Client: The target is the molybdopterin synthase catalytic subunit from Hippea: MFDLNNELKKIKEESNKGNLGMILVHNGVVRATSKNGKPIKQMIVSYDEKKLDELIERINALDYIEKSIIWINKGKLNIGDDIMYVIMAGNRRKDLLPLFEQTIETIKNEIVKEAEE

The starting minibinder is: SKEEAEFLKEQITYRMNGSPELYEKAVQKLIDKGWVVEKDGLPYITSKATMLDAILYLDELRKQQ

Predicted starting complex, target first:
Amino acid sequence: MFDLNNELKKIKEESNKGNLGMILVHNGVVRATSKNGKPIKQMIVSYDEKKLDELIERINALDYIEKSIIWINKGKLNIGDDIMYVIMAGNRRKDLLPLFEQTIETIKNEIVKEAEE
Amino acid sequence: SKEEAEFLKEQITYRMNGSPELYEKAVQKLIDKGWVVEKDGLPYITSKATMLDAILYLDELRKQQ
Repeated sequence: MFDLNNELKKIKEESNKGNLGMILVHNGVVRATSKNGKPIKQMIVSYDEKKLDELIERINALDYIEKSIIWINKGKLNIGDDIMYVIMAGNRRKDLLPLFEQTIETIKNEIVKEAEE
Repeated sequence: SKEEAEFLKEQITYRMNGSPELYEKAVQKLIDKGWVVEKDGLPYITSKATMLDAILYLDELRKQQ
């Protein structure tokens, strides 16, 4: 079970570099309808663990990133369940927002597989 | 797409500190990797890289400056 409030608290408590100027959070949630508007009952989520670990390492190596966390809820999910959290804590909006957007795109297109039933 | 090429141009410009010299060097390095082709003055990303790959590489180049 992912605890967002606890992770945010830890990021703030563990930051002592003066680099923390913002925290971005993306929470993917199972919708009641597919991209085509059809009702769904469940979603089956899987992901490439190696690609995810490599992505996290690349992001965390950036000097303007204080911490990044990516959690993916592998398995069978119901409507309203969390699919994922992507958290980026860092210094400046102009560095973080473009990176955040492209990271989420990469996760969705190359790392996560979602099968709707 | 042209929209993606314009976005990449903005990212190169910003991450190379607005320097025309550093911009041109960065674009050439992306071309040499096969990640970018220039068309009508805009850098188009190829199928050999993602936009994320490009941003992360530009951040490495910025770090070396």

Consultant: All structures and binding effects here are computed predictions, not measurements.

Client: Binder Phe7, in helix 1, rests against target Pro98 and Gln102. How would Phe7Met fare against the starting design?

Consultant: It is predicted to bind worse. Methionine keeps Gln102 but loses Pro98, which probably suits a flat aromatic ring better.

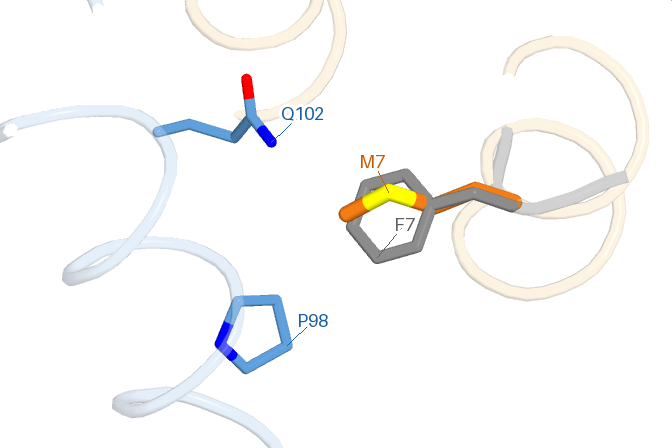
Phe7Met beside target Pro98 and Gln102, with the old side chain gray, the new one orange and target residues blue. In every panel, a dashed line is a polar contact in that particular model; the description keeps to bonds found in a majority of the models.

Client: Binder Tyr14 touches target Lys94 and hydrogen-bonds to Asp95, while binder Leu56, in helix 3, meets target Arg58 and Leu62. Is Phe7Ser+Tyr14Gln+Leu56Val a worse binder?

Consultant: Yes, far worse in the predictions, with no reliable placement on the target. All three side chains shrink, plausibly sacrificing too much packing.

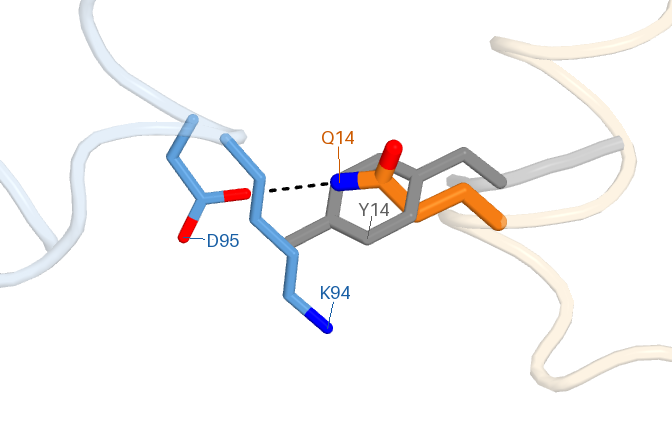
Tyr14Gln with target Lys94 and Asp95.

Client: Binder Arg15 hydrogen-bonds to the backbone of target Asp95. Does Phe7Leu+Tyr14Phe+Arg15Asn make the association less stable?

Consultant: Yes, much less, by prediction, and the binding position is uncertain. Losing tyrosine's hydroxyl and arginine's reach could release Asp95, though Phe7Leu may contribute too.

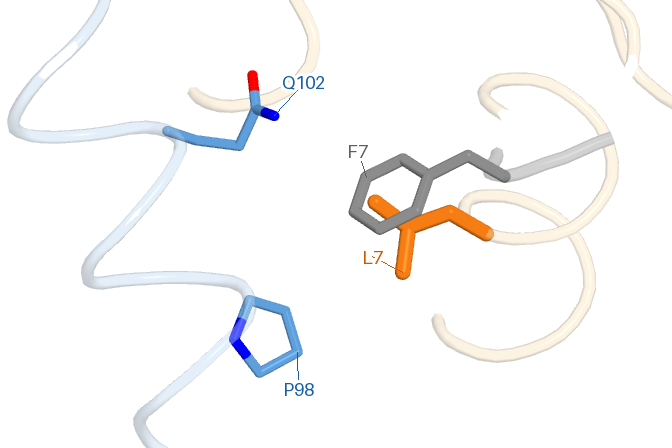
Phe7Leu with target Pro98 and Gln102.

Client: Binder Leu52 lies against target Gln102 and Thr106, binder Asp53 forms a salt bridge with target Arg58, and binder Lys63 grazes target Ala61. Would Leu52Lys+Asp53Tyr+Lys63Phe hurt the grip?

Consultant: Yes, it is expected to weaken it severely, leaving no credible complex. Putting charge at a packing position while removing a salt bridge may explain that.

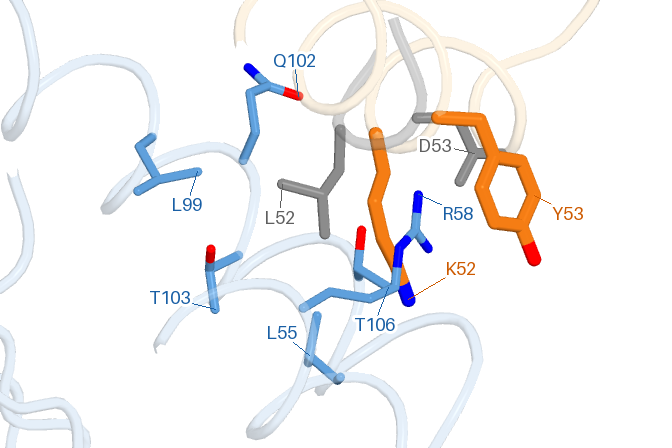
Asp53Tyr and Leu52Lys, overlaid on the earlier design's pose, near target Arg58, Gln102 and Thr106.

Client: How would Asp53Arg alone fare, at that same bridge to target Arg58?

Consultant: Predicted binding is worse. The new arginine sits close to Arg58, so attraction presumably becomes repulsion.

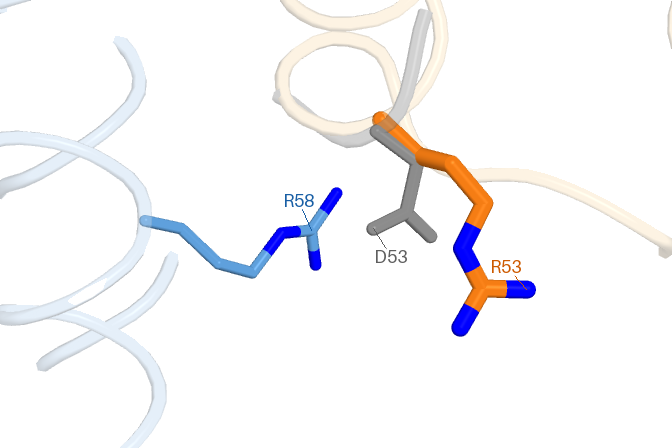
Asp53Arg with target Arg58.

Client: Binder Ile55 contacts target Pro98 and Gln102; binder Asp59 touches target Leu62 and hydrogen-bonds to Tyr64. Is Tyr14Phe+Ile55Phe+Asp59Ser worse than the best design so far?

Consultant: Yes, computed binding is far worse, without a dependable docked structure. The ring at 55 may crowd the interface while the other mutations cost hydrogen bonds, but their effects cannot be separated.

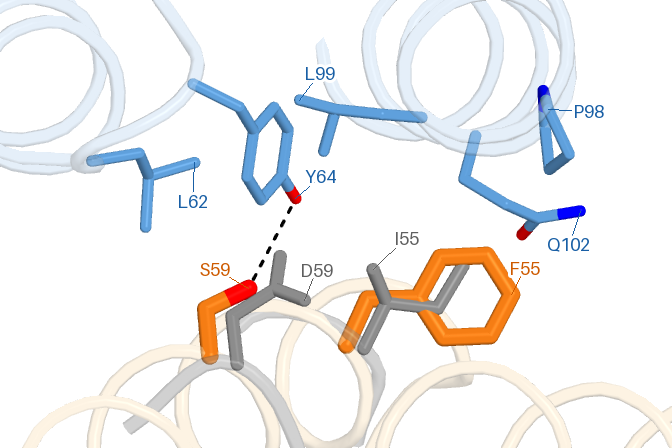
Ile55Phe and Asp59Ser with target Leu62, Tyr64, Pro98, Leu99 and Gln102.

Client: Does Leu56Phe, where the leucine meets target Arg58 and Leu62, destabilize the association?

Consultant: No, the modelled association becomes more stable. Phenylalanine keeps those neighbors and also reaches target Leu55 and Ile59, apparently filling a hydrophobic patch more completely. This becomes the best design so far, and Phe56 carries forward.

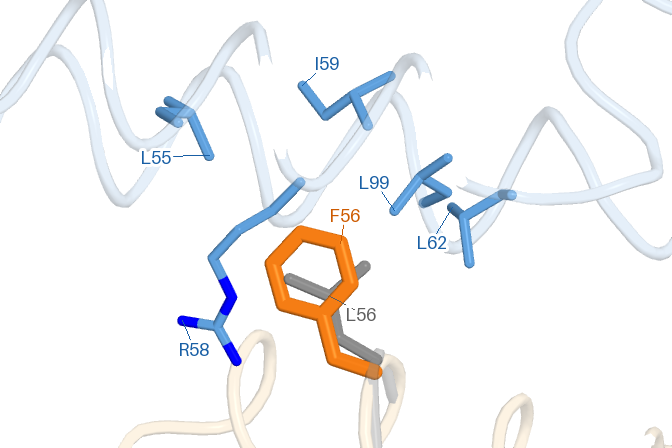
Leu56Phe with target Leu55, Arg58, Ile59, Leu62 and Leu99.

Client: Binder Leu52 now touches target Thr103 as well as Gln102 and Thr106. Would Leu52Pro hurt the grip?

Consultant: Yes, the predicted loss is large, with no trustworthy binding position. Proline offers less packing surface and lacks a backbone amide hydrogen, so it may also distort helix 3.

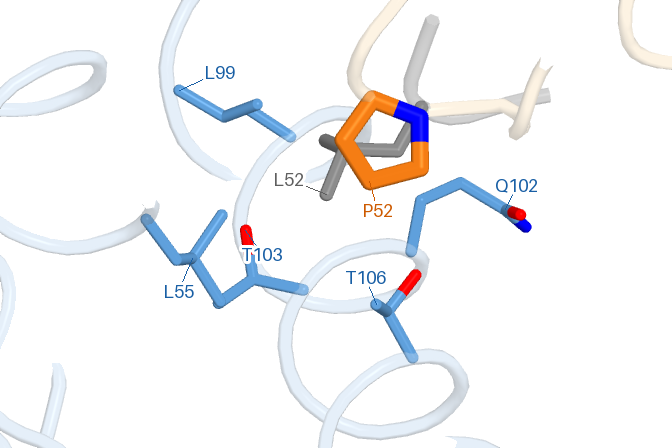
Leu52Pro with target Gln102, Thr103 and Thr106.

Client: How would Tyr14Met+Phe56Met+Asp59Arg compare? The current residues hold target Asp95, the Leu55 patch and Tyr64, respectively.

Consultant: It is predicted to be far worse than the best design so far and cannot be placed reliably. Two rings disappear and a charge reverses; any of these could be responsible.

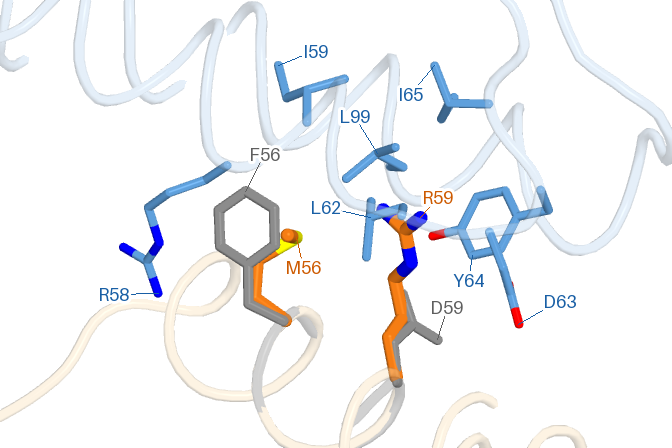
Phe56Met and Asp59Arg, overlaid on the earlier design's pose, near target Arg58, Ile59, Leu62 and Tyr64.

Client: Binder Arg62 forms a salt bridge with target Asp95. Is Phe7Val+Phe56Ile+Arg62Met, which also changes both packing phenylalanines, a worse binder?

Consultant: Yes, much worse as modelled, with no convincing bound arrangement. Smaller, branched side chains probably cover less surface, and methionine cannot supply the salt bridge.

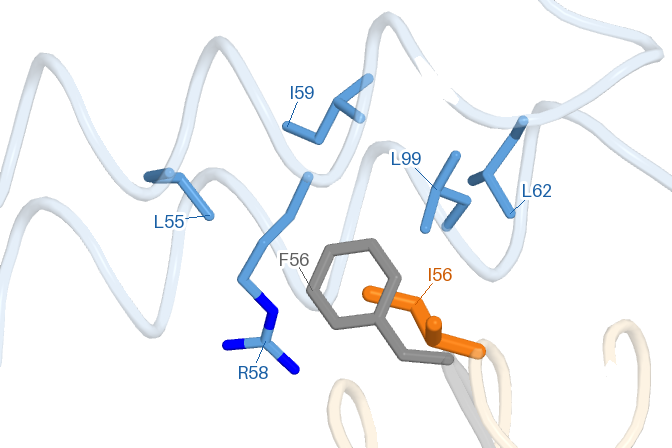
Phe56Ile with target Leu55, Arg58, Ile59 and Leu62.

Client: With Phe56 present, binder Phe7 still touches target Pro98 and Gln102. Does Phe7Met make this complex less stable?

Consultant: Yes, much less stable by prediction. Methionine again retains only Gln102, supporting a role for the ring against Pro98. The contacts don't explain the larger penalty this time.

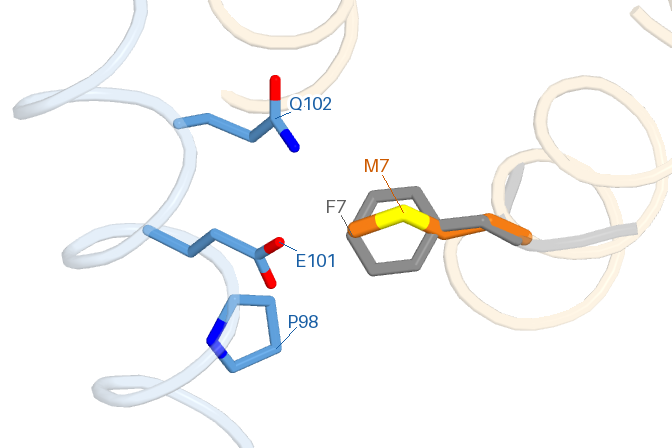
Phe7Met with target Pro98, Glu101 and Gln102.

Client: Binder Asn17, in a loop, and Leu42, in a strand, have no persistent target contacts, and binder Lys63 just brushes target Asp63. Would Asn17Gly+Leu42Glu+Lys63Ser hurt the grip?

Consultant: No, it is predicted to improve it. None of the new residues contacts the target consistently, so the interface offers no explanation, and no single mutation can take the credit. All three carry forward in the best design so far.

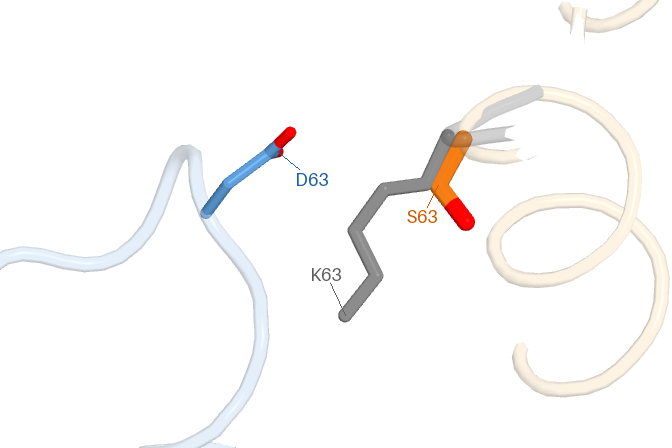
Lys63Ser with target Asp63.

Client: How would Arg62Ile fare, at the salt bridge to target Asp95?

Consultant: Predicted binding is far worse. Isoleucine makes no lasting target contact. Binder Arg15 also loses its bond to the Asp95 backbone, and binder Ile55 loses a contact with target Leu99, suggesting that the bridge steadies the surrounding interface.

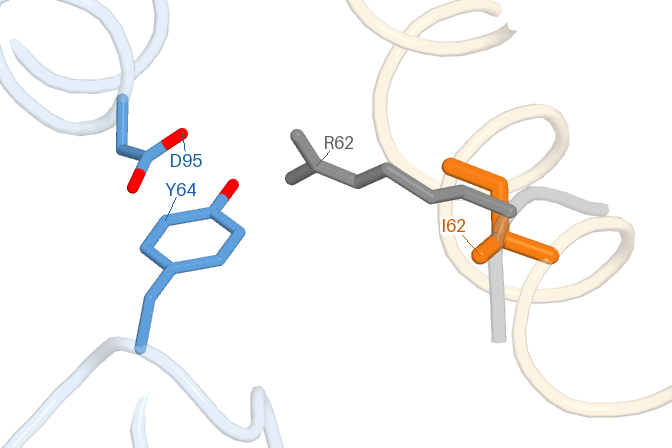
Arg62Ile with target Tyr64 and Asp95.

Client: Is Leu52Asn+Ile55Gln+Phe56Leu worse at binding? These helix 3 residues cover the target around Thr103, Leu99 and Ile59, respectively.

Consultant: Yes, far worse in the predictions, with the placement unresolved. Polar amides probably suit this surface poorly, and leucine gives up the ring favored earlier at 56.

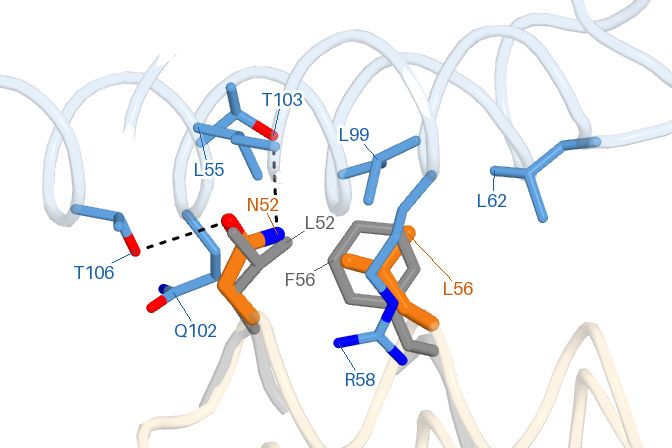
Phe56Leu and Leu52Asn with target Leu55, Arg58, Leu62, Gln102, Thr103 and Thr106.

Client: Does Asp53Ala, at the bridge to target Arg58, destabilize the association?

Consultant: Yes, computed stability falls. Alanine has no steady partner, and binder Ile55 loses target Pro98 and Leu99. Since both neutral and positive replacements fare worse, the acid itself seems useful.

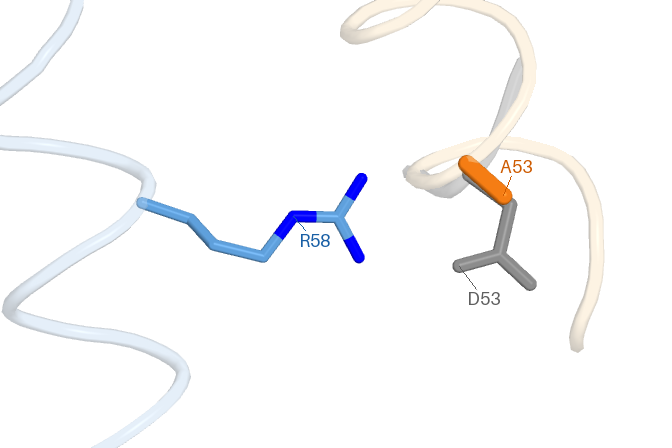
Asp53Ala with target Arg58.

Client: Binder Asp59 still touches target Leu62 and hydrogen-bonds to Tyr64. Would Asp59Leu hurt the grip?

Consultant: Yes, a large loss is predicted, with no reliable bound structure. Leucine is similar in shape but cannot accept the tyrosine's hydrogen bond, which is the likely cause.

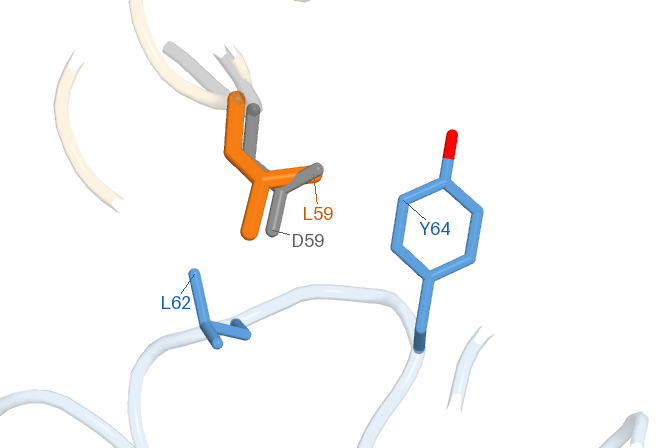
Asp59Leu with target Leu62 and Tyr64.

Client: Which design is best overall?

Consultant: The one carrying Asn17Gly+Leu42Glu+Leu56Phe+Lys63Ser. It is predicted to bind far better than the start, with a confidently modelled interface: SKEEAEFLKEQITYRMGGSPELYEKAVQKLIDKGWVVEKDGEPYITSKATMLDAIFYLDELRSQQ

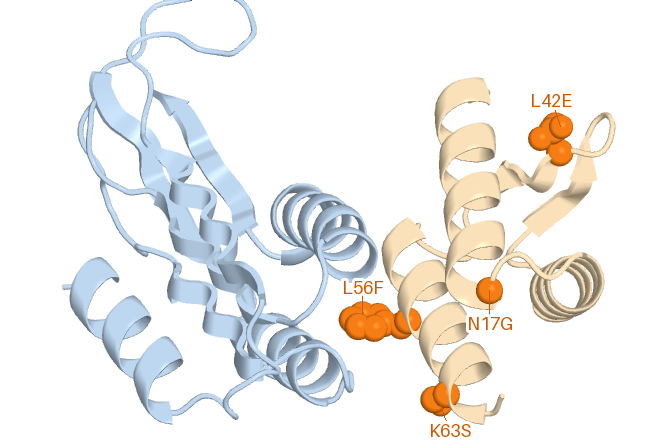
The final complex, with the target pale blue, the binder pale orange and side chains that differ from the start as orange spheres.

Client: What does this target want from a binder?

Consultant: The predictions favor nonpolar packing supported by specific polar partners. On the binder, that means aromatic rings at 7, against target Pro98, and at 56, against target Leu55, Arg58, Ile59 and Leu62. Binder Leu52 and Ile55 cover the target helix from Pro98 to Thr106, assisted by binder Gln11 and Met51, which remain untested.

They also favor an acid at binder 53 for target Arg58, aspartate at 59 for target Tyr64, and arginine at 62 for target Asp95. Binder Tyr14 and Arg15 hydrogen-bond to Asp95 too, with Arg15 also reaching target Tyr64, though neither is tested alone, and nor is Ile55.

The predictions argue against shrinking the rings, putting proline at 52, placing positive charge at 53, or trading the charged partners for nonpolar side chains.